The starting design is a nanobody directed at an acyltransferase from Sphingobacteriaceae, and all three of its CDR loops reach the target. All structures and binding effects described here come from computation, not from experiment.

Target: MANWLVKKIKNQFLKLQRKADAVKLKKFKATLKHCGEGTSIQLPVKFEGPEYISLGKNVSVNAFIHMWGHGGITIGDDCLIASHVSITSVTHDASAKLYRNTVIEKPVIIGNNVWIGSHAVILPGITIGDNAIVGAGAVVTKNVPPNAVVAGVPAKIIRSLN

Starting nanobody: QVQLVESGGGLVQAGGSLRLSCTASGRTSGVYLMAWFRQAPGKERDRVSAINFSDSSIWYHDSVKGRFTISRDNAKNTVYLQMNSLKPEDTAVYYCAARALLGGNPYKIKEYWGQGTQVTVSS

In silico complex, binder last:
């Protein structure tokens, strides 16, 4: 009886915690410019300027992703964004006397069915075409064509999926 | 900590012109972008134009390109929106917005808003 009662109380506590987590996630999704149906976000994540971030349908956003959205971030449908990915649409002027006095906004546009591996970095102003794969740990410094697989630092095209 | 004061709104006939101005005051050292937004009754707030102080880039919504001009005077804290060839569809409350990079750890970008100024374009 004691073990059964402890299990029952624990299960009720877990149900309450799941409800609280669902409310937190729904509130977070409401801060985005757009969040398509079926999109999952595994908290925690850190999105700066979430009102400038659009996620399409059925996007998987894994934990510990950091986005800077003020320059605009658009992610299409059916994308897989692995944990610890960094996507920024803001940078600083490398020619300024004091970098801290500058902010440059450059939109990031990611197409449909894109797979971005863990710890990848997507720099400001990058476009990633449909069906592309970004390898884990890659630093994307140039646009990625559709159906390309890129990897490395800086990322290079290593094959085509066609 | 950044205050924005808009002026220059009013009533004007279609085809006419208005010049809006917005002055930022307070802790303005981190302000890197100023923008104009508008919101018509029953519609969402849309960005009309923006100017980035870091790289001097300028953006216009397609619906106002060629008719509206955003500019910055010699004072870094003031921007203008010259609105020419006005149409009844331009009727809205126009808001000034500013983005500032606030120092600290981590760095944060904060957006500040004015109270808005009414622009009414009669046919």
């Amino acid at each position: 009886m004691a073990n059964w009662l402890v299990k029952k109380i624990k299960n009720q506590f877990l149900k309450l915690q799941r409800k609280a987590d669902a409310v937190k996630l729904k509130k977070f999704k409401a801060t985005l410019k757009h969040c398509g149906e079926g999109t999952s976000i595994q908290l925690p994540v850190k999105f700066e300027g979430p009102e400038y971030i659009s996620l399409g349908k059925n996007v998987s956003v894994n934990a510990f992703i950091h986005m800077w959205g003020h320059g605009g971030i658009t992610i299409g449908d059916d994308c897989l964004i692995a944990s610890h990915v960094s996507i920024t649409s803001v940078t600083h002027d490398a020619s300024a006397k004091l970098y801290r006095n500058t902010v440059i906004e450059k939109p990031v546009i990611i197409g449909n069915n894109v797979w971005i591996g863990s710890h990848a970095v997507i720099l400001p102003g990058i476009t990633i075409g449909d069906n592309a794969i970004v390898g884990a740990g890659a630093v994307v410094t140039k646009n990625v064509p559709p159906n390309a697989v890129v990897a490395g630092v800086p990322a290079k095209i290593i094959r085509s999926l066609n | 900590q950044v205050q924005l004061v808009e002026s220059g709104g009013g009533l004007v006939q279609a085809g006419g012109s208005l010049r809006l101005s917005c002055t930022a005051s307070g802790r303005t050292s981190g302000v890197y972008l100023m923008a104009w937004f508008r919101q018509a009754p029953g519609k969402e707030r849309d960005r009309v134009s923006a100017i980035n102080f870091s790289d001097s880039s300028i953006w216009y919504h397609d619906s106002v390109k060629g008719r509206f001009t955003i500019s910055r005077d010699n004072a870094k804290n003031t921007v203008y929106l010259q609105m020419n060839s006005l149409k009844p569809e331009d009727t809205a409350v126009y808001y000034c917005a500013a983005r500032a990079l606030l120092g600290g750890n981590p760095y944060k970008i904060k957006e500040y808003w004015g109270q808005g100024t009414q622009v009414t374009v009669s046919s």

Residues are numbered sequentially along each chain, not by an antibody scheme. The nanobody sits mainly along the target loop from Thr102 to Glu105. In CDR1, Tyr32 lies against target Val103 and hydrogen bonds to Glu105. In CDR2, Asn52 and Ser54 hydrogen bond to the Val103 backbone, while Asp55 rests on target Ile104. CDR3 places Leu101 on Val103 and extends through Arg99, Ile109 and Glu111 to the target's Tyr52 and His70, leaving Glu111 near the like-charged target Glu51.

The first trial changes the nanobody's asparagine 52 to aspartate. Predicted binding is much weaker. Asparagine hydrogen bonds to the backbone of target Val103, whereas the variant cannot be placed reliably on the target. Aspartate is similar in shape, so the likely trouble is its negative charge or its lack of a hydrogen bond donor.

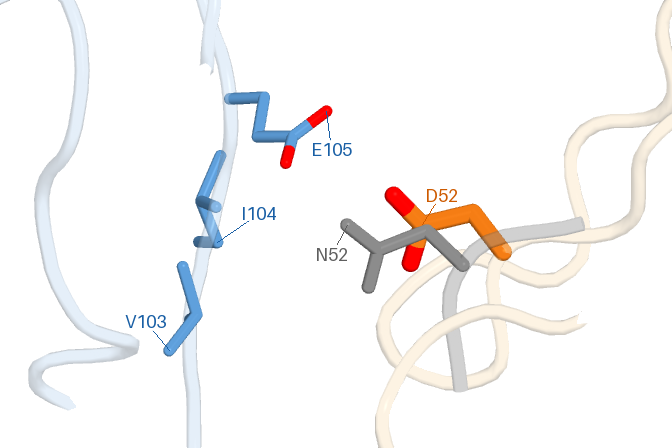
Asparagine 52 to aspartate beside target Val103, Ile104 and Glu105, with the old side chain gray, the new one orange and the target's residues blue. In every panel, a dashed line is a polar contact in that particular model; the description keeps to bonds found in a majority of the models.

The next trial changes asparagine 52 to methionine, and predicted affinity is far lower. Methionine lies against target Ile104 and Glu105 but gives up the backbone hydrogen bond. Nonpolar contact appears to be a poor substitute here.

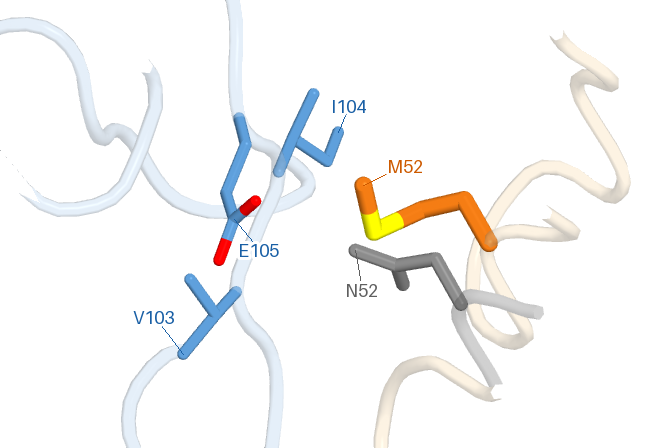
Asparagine 52 to methionine, with target Val103, Ile104 and Glu105.

When arginine 99 is changed to phenylalanine in CDR3, computed binding goes down sharply. Arginine forms a salt bridge with target Glu105 and hydrogen bonds to target Tyr52 and the His70 backbone. A phenyl ring can supply none of these, which probably explains why no dependable binding position emerges.

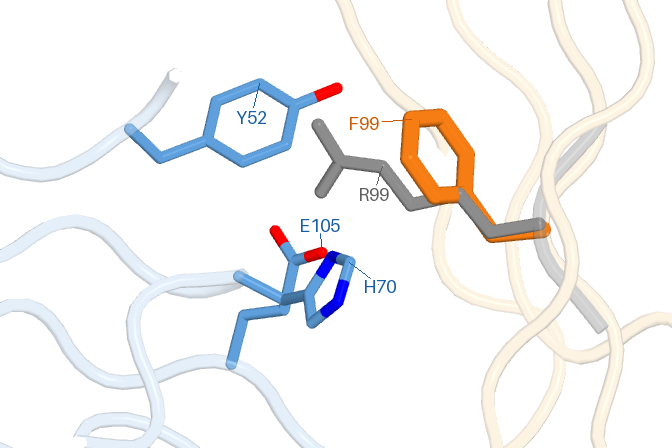
Arginine 99 to phenylalanine, with target Tyr52, His70 and Glu105.

Changing serine 54 to isoleucine in CDR2 makes predicted binding weaker. Isoleucine keeps the contact with target Thr102 and reaches Asp93 and Ile104, but the hydrogen bond to the Val103 backbone disappears. A small hydroxyl seems to suit this partly polar spot better than a branched hydrocarbon.

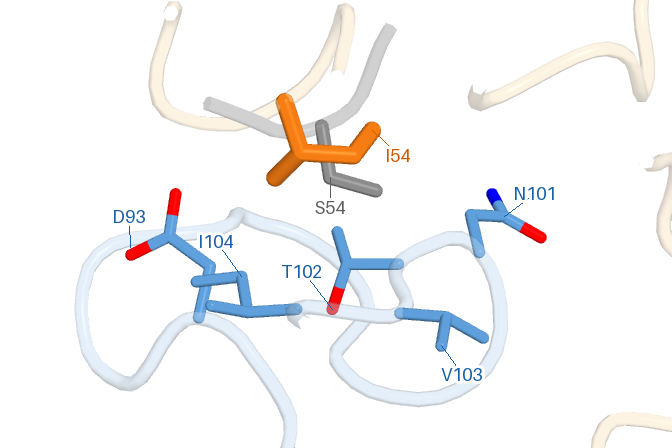
Serine 54 to isoleucine, with target Asp93, Thr102, Val103 and Ile104.

With leucine 101 changed to methionine in CDR3, predicted affinity is higher. Leucine touches only target Val103, while the longer, more flexible methionine also reaches Asn101. The surrounding loop seems to settle closer: Arg99 leans on target Glu105, Pro106 meets target His92, and the Gly104 backbone hydrogen bonds to target Arg100. This variant becomes the current lead.

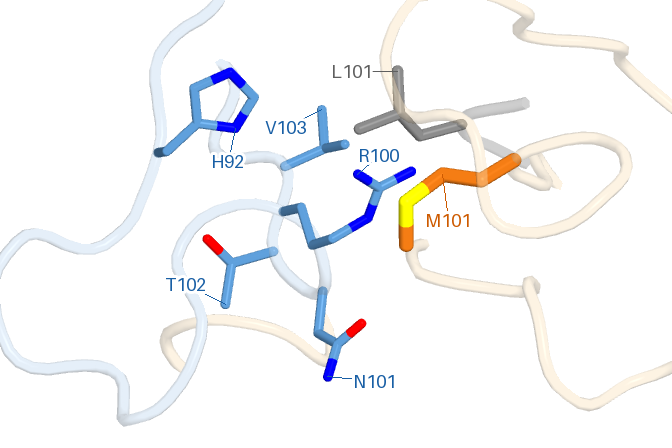
Leucine 101 to methionine, with target His92, Arg100, Asn101 and Val103.

On that background, a trial changes asparagine 52 to threonine. Computed binding goes down. Threonine rests against target Ile104 without bonding to the Val103 backbone, perhaps because its hydroxyl has too short a reach. The hydrogen bonds from Ser54 to Val103, Arg99 to target Tyr52 and Gly104 to target Arg100 also vanish.

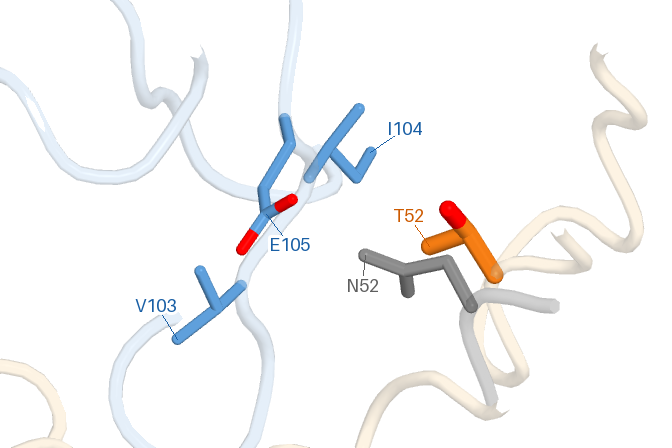
Asparagine 52 to threonine, with target Val103, Ile104 and Glu105.

Next, isoleucine 109 is changed to tyrosine in CDR3, and predicted binding is stronger. Both side chains lie against target His70, though an aromatic ring may offer the histidine a broader face. The wider interface shifts too. The nanobody's Leu33 meets target Glu105, framework Phe37 meets target Tyr52, and the backbone of framework Arg45 hydrogen bonds to target Lys33. These gains apparently outweigh the loss of hydrogen bonds from Asn52 and Ser54 to Val103 and from Gly104 to Arg100. The current lead now carries Met101 and Tyr109.

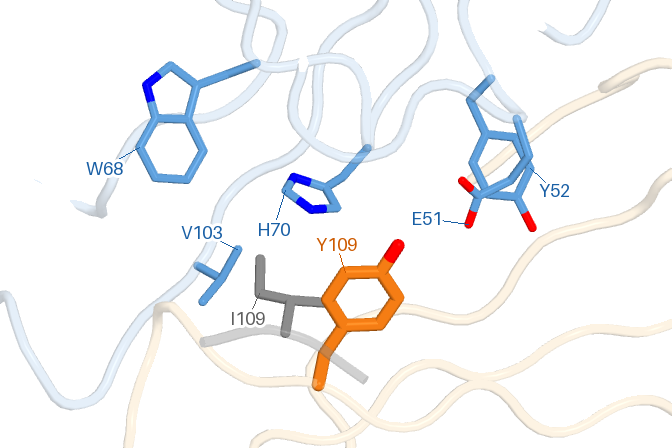
Isoleucine 109 to tyrosine, with target Tyr52, Trp68 and His70.

Changing aspartate 55 to isoleucine in CDR2 leaves predicted affinity far lower. Aspartate rests on target Ile104, which might seem to welcome a hydrophobic partner, yet the variant finds no trustworthy placement. That contact alone does not explain the result.

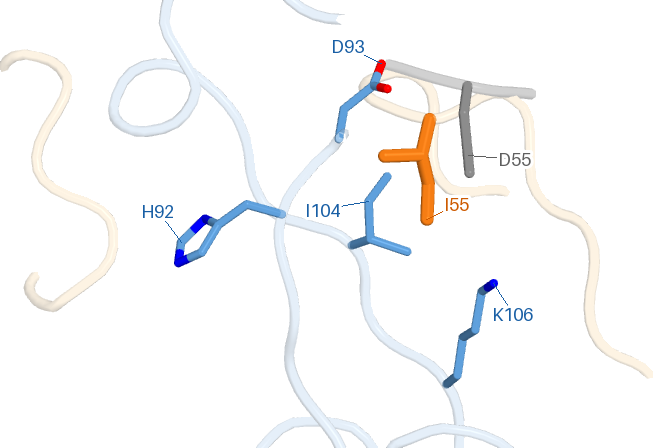
Aspartate 55 to isoleucine, laid onto the earlier design's pose, with target His92, Asp93, Ile104 and Lys106.

A trial then changes tyrosine 109 to threonine, and computed binding goes down steeply. Threonine only grazes target His70, and the contacts that Leu33, Phe37 and Arg45 gained with the tyrosine are lost. Asn52 and Ser54 recover their bonds to the Val103 backbone, but this does not compensate. Taken with isoleucine, the comparison suggests that position 109 needs enough bulk to cover His70.

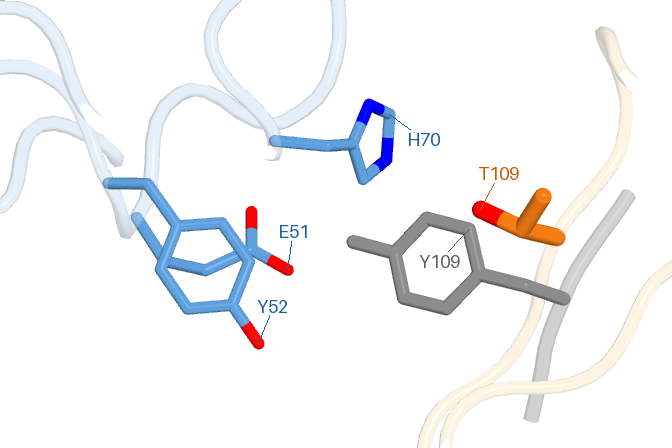
Tyrosine 109 to threonine, with target Glu51, Tyr52 and His70.

After glutamate 111 is changed to threonine in CDR3, predicted binding is stronger. Threonine no longer lies against target Tyr52 but keeps the hydrogen bond to it, and Arg99 gains contact with target His70. The glutamate sat near target Glu51 in the starting design, so removing its charge may ease repulsion. Thr111 joins Met101 and Tyr109 in the current lead.

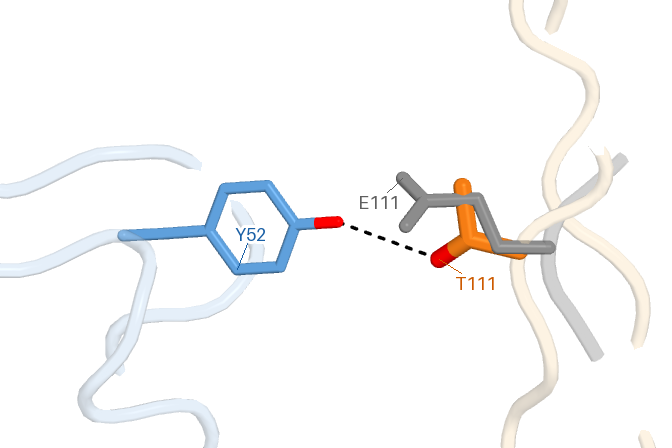
Glutamate 111 to threonine, with target Tyr52.

The following trial changes proline 106 to tyrosine in CDR3. Predicted affinity is lower. Proline touches target His92 and Arg100, while tyrosine keeps His92 and trades Arg100 for Val103. Arg99 also loses its close fit against target His70, and Met101 parts from target Thr102, suggesting that the compact, rigid proline helps shape the loop.

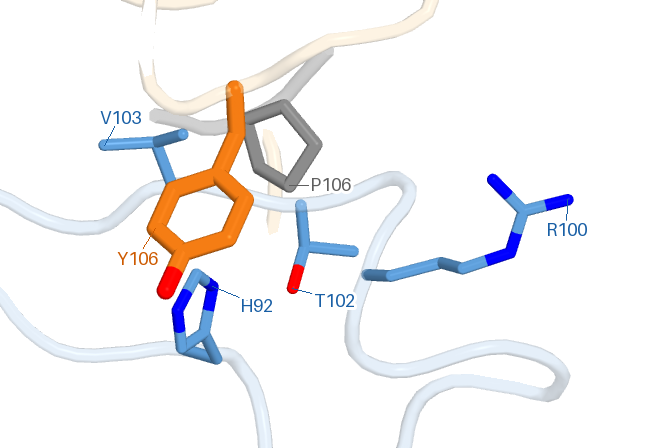
Proline 106 to tyrosine, with target His92, Arg100 and Val103.

Changing methionine 101 back to leucine makes computed binding go down. Methionine by now spans target Asn101, Thr102 and Val103, whereas leucine reaches only Val103. Arg99 fits less closely against target His70 and Glu105, and Pro106 leaves target His92. The preference for methionine therefore holds in both backgrounds.

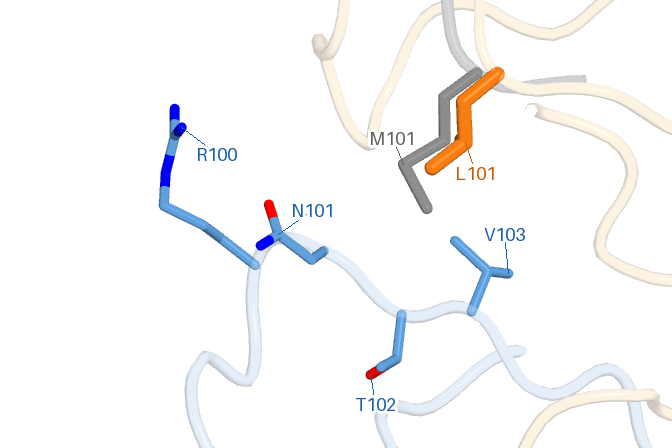
Methionine 101 to leucine, with target Asn101, Thr102 and Val103.

With asparagine 52 changed to histidine, predicted binding is weaker. In the current lead, asparagine touches target Ile104 and hydrogen bonds to the Glu105 backbone, and histidine preserves both interactions while also leaning on Glu105. The cost seems to lie elsewhere. Although Tyr109 gains contact with target Trp68 and Val103, framework Arg47 loses its hydrogen bonds to the backbone of target His70 and Gly71, and Asp55 approaches the like-charged target Asp93.

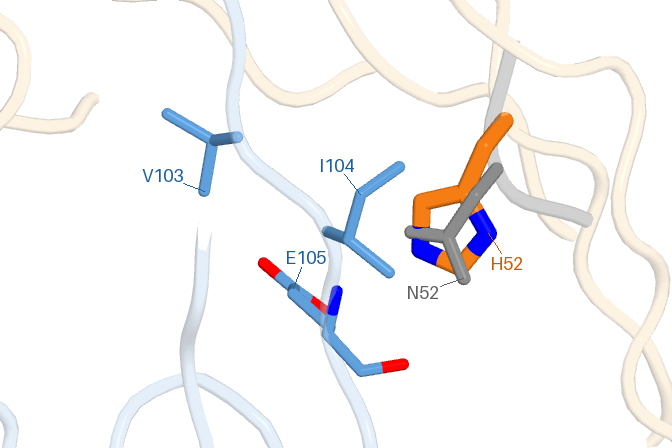
Asparagine 52 to histidine, with target Val103, Ile104 and Glu105.

When asparagine 52 is changed to tyrosine, predicted affinity is much lower. The local contacts match those of histidine, including the bond to the target Glu105 backbone. However, Phe37 leaves the target's Tyr52, Arg45 loses its bond to target Lys33, and Arg47 its bond to target His70. The large ring may tilt the framework away from the target.

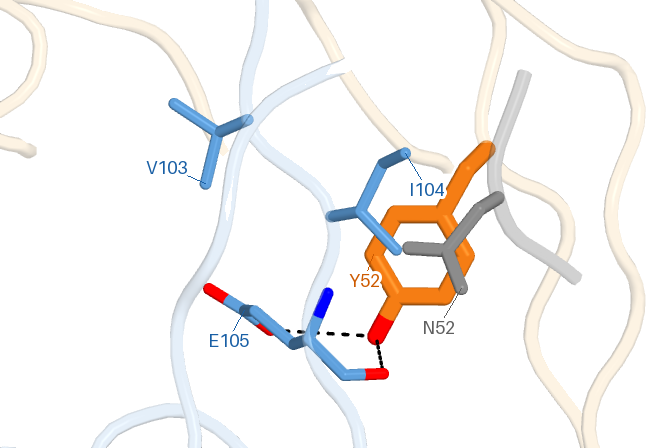
Asparagine 52 to tyrosine, with target Val103, Ile104 and Glu105.

In CDR1, a trial changes tyrosine 32 to proline, and computed binding goes down by a wide margin. Tyrosine covers target Val103 and hydrogen bonds to Glu105, while the proline variant yields no reliable complex. Proline removes both the aromatic ring and the hydroxyl and may also distort the loop, so these effects cannot be separated.

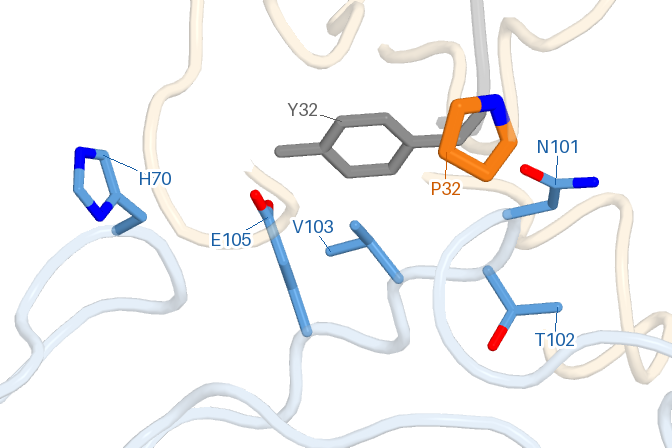
Tyrosine 32 to proline, with target His70, Val103 and Glu105.

Changing glycine 104 to aspartate in CDR3 leaves predicted binding essentially unchanged. Each residue makes only glancing contact with target Arg100, so the added charge apparently finds no useful partner. The current lead keeps its glycine.

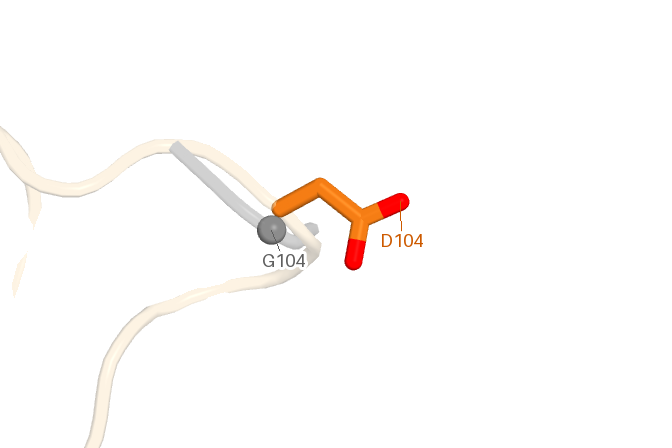
Glycine 104 to aspartate, with no target residue close enough to be drawn.

The best design overall combines leucine 101 to methionine, isoleucine 109 to tyrosine and glutamate 111 to threonine, all in CDR3. Its predicted binding is much stronger than that of the starting design, and its interface is modelled with confidence.

Final nanobody: QVQLVESGGGLVQAGGSLRLSCTASGRTSGVYLMAWFRQAPGKERDRVSAINFSDSSIWYHDSVKGRFTISRDNAKNTVYLQMNSLKPEDTAVYYCAARAMLGGNPYKYKTYWGQGTQVTVSS

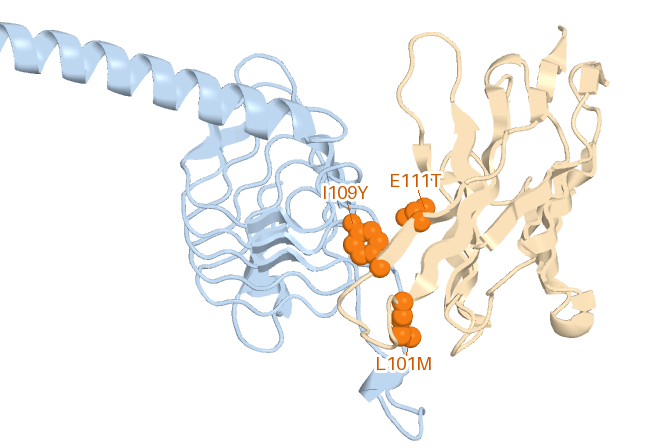
The whole final complex, with the target pale blue, the nanobody pale orange and the side chains that differ from the start as orange spheres.

The predictions favor a binder that grips both the target's Asn101 to Glu105 stretch and its Tyr52 and His70 patch. Arg99 links the two through charge and hydrogen bonds, supported by the ring and hydroxyl of Tyr32. Position 101 favors a long, flexible nonpolar side chain, 109 an aromatic ring against His70, and 111 a small, neutral hydrogen bonding group. Proline suits 106. In CDR2, the compact, neutral amide of Asn52 outperforms every replacement tried, and Ser54 and Asp55 are both preferred to isoleucine. Framework Phe37, Arg45, Asp46 and Arg47 extend the modelled interface, the last two through salt bridges to target Lys33 and Glu105 respectively, although none is tested directly.

The predictions argue against replacing polar anchors with hydrocarbon, putting charge or bulk at 52, shrinking 109, or keeping an acid at 111. They also caution against judging a side chain by its own contacts, since a change that looks harmless locally can loosen the far side of the interface.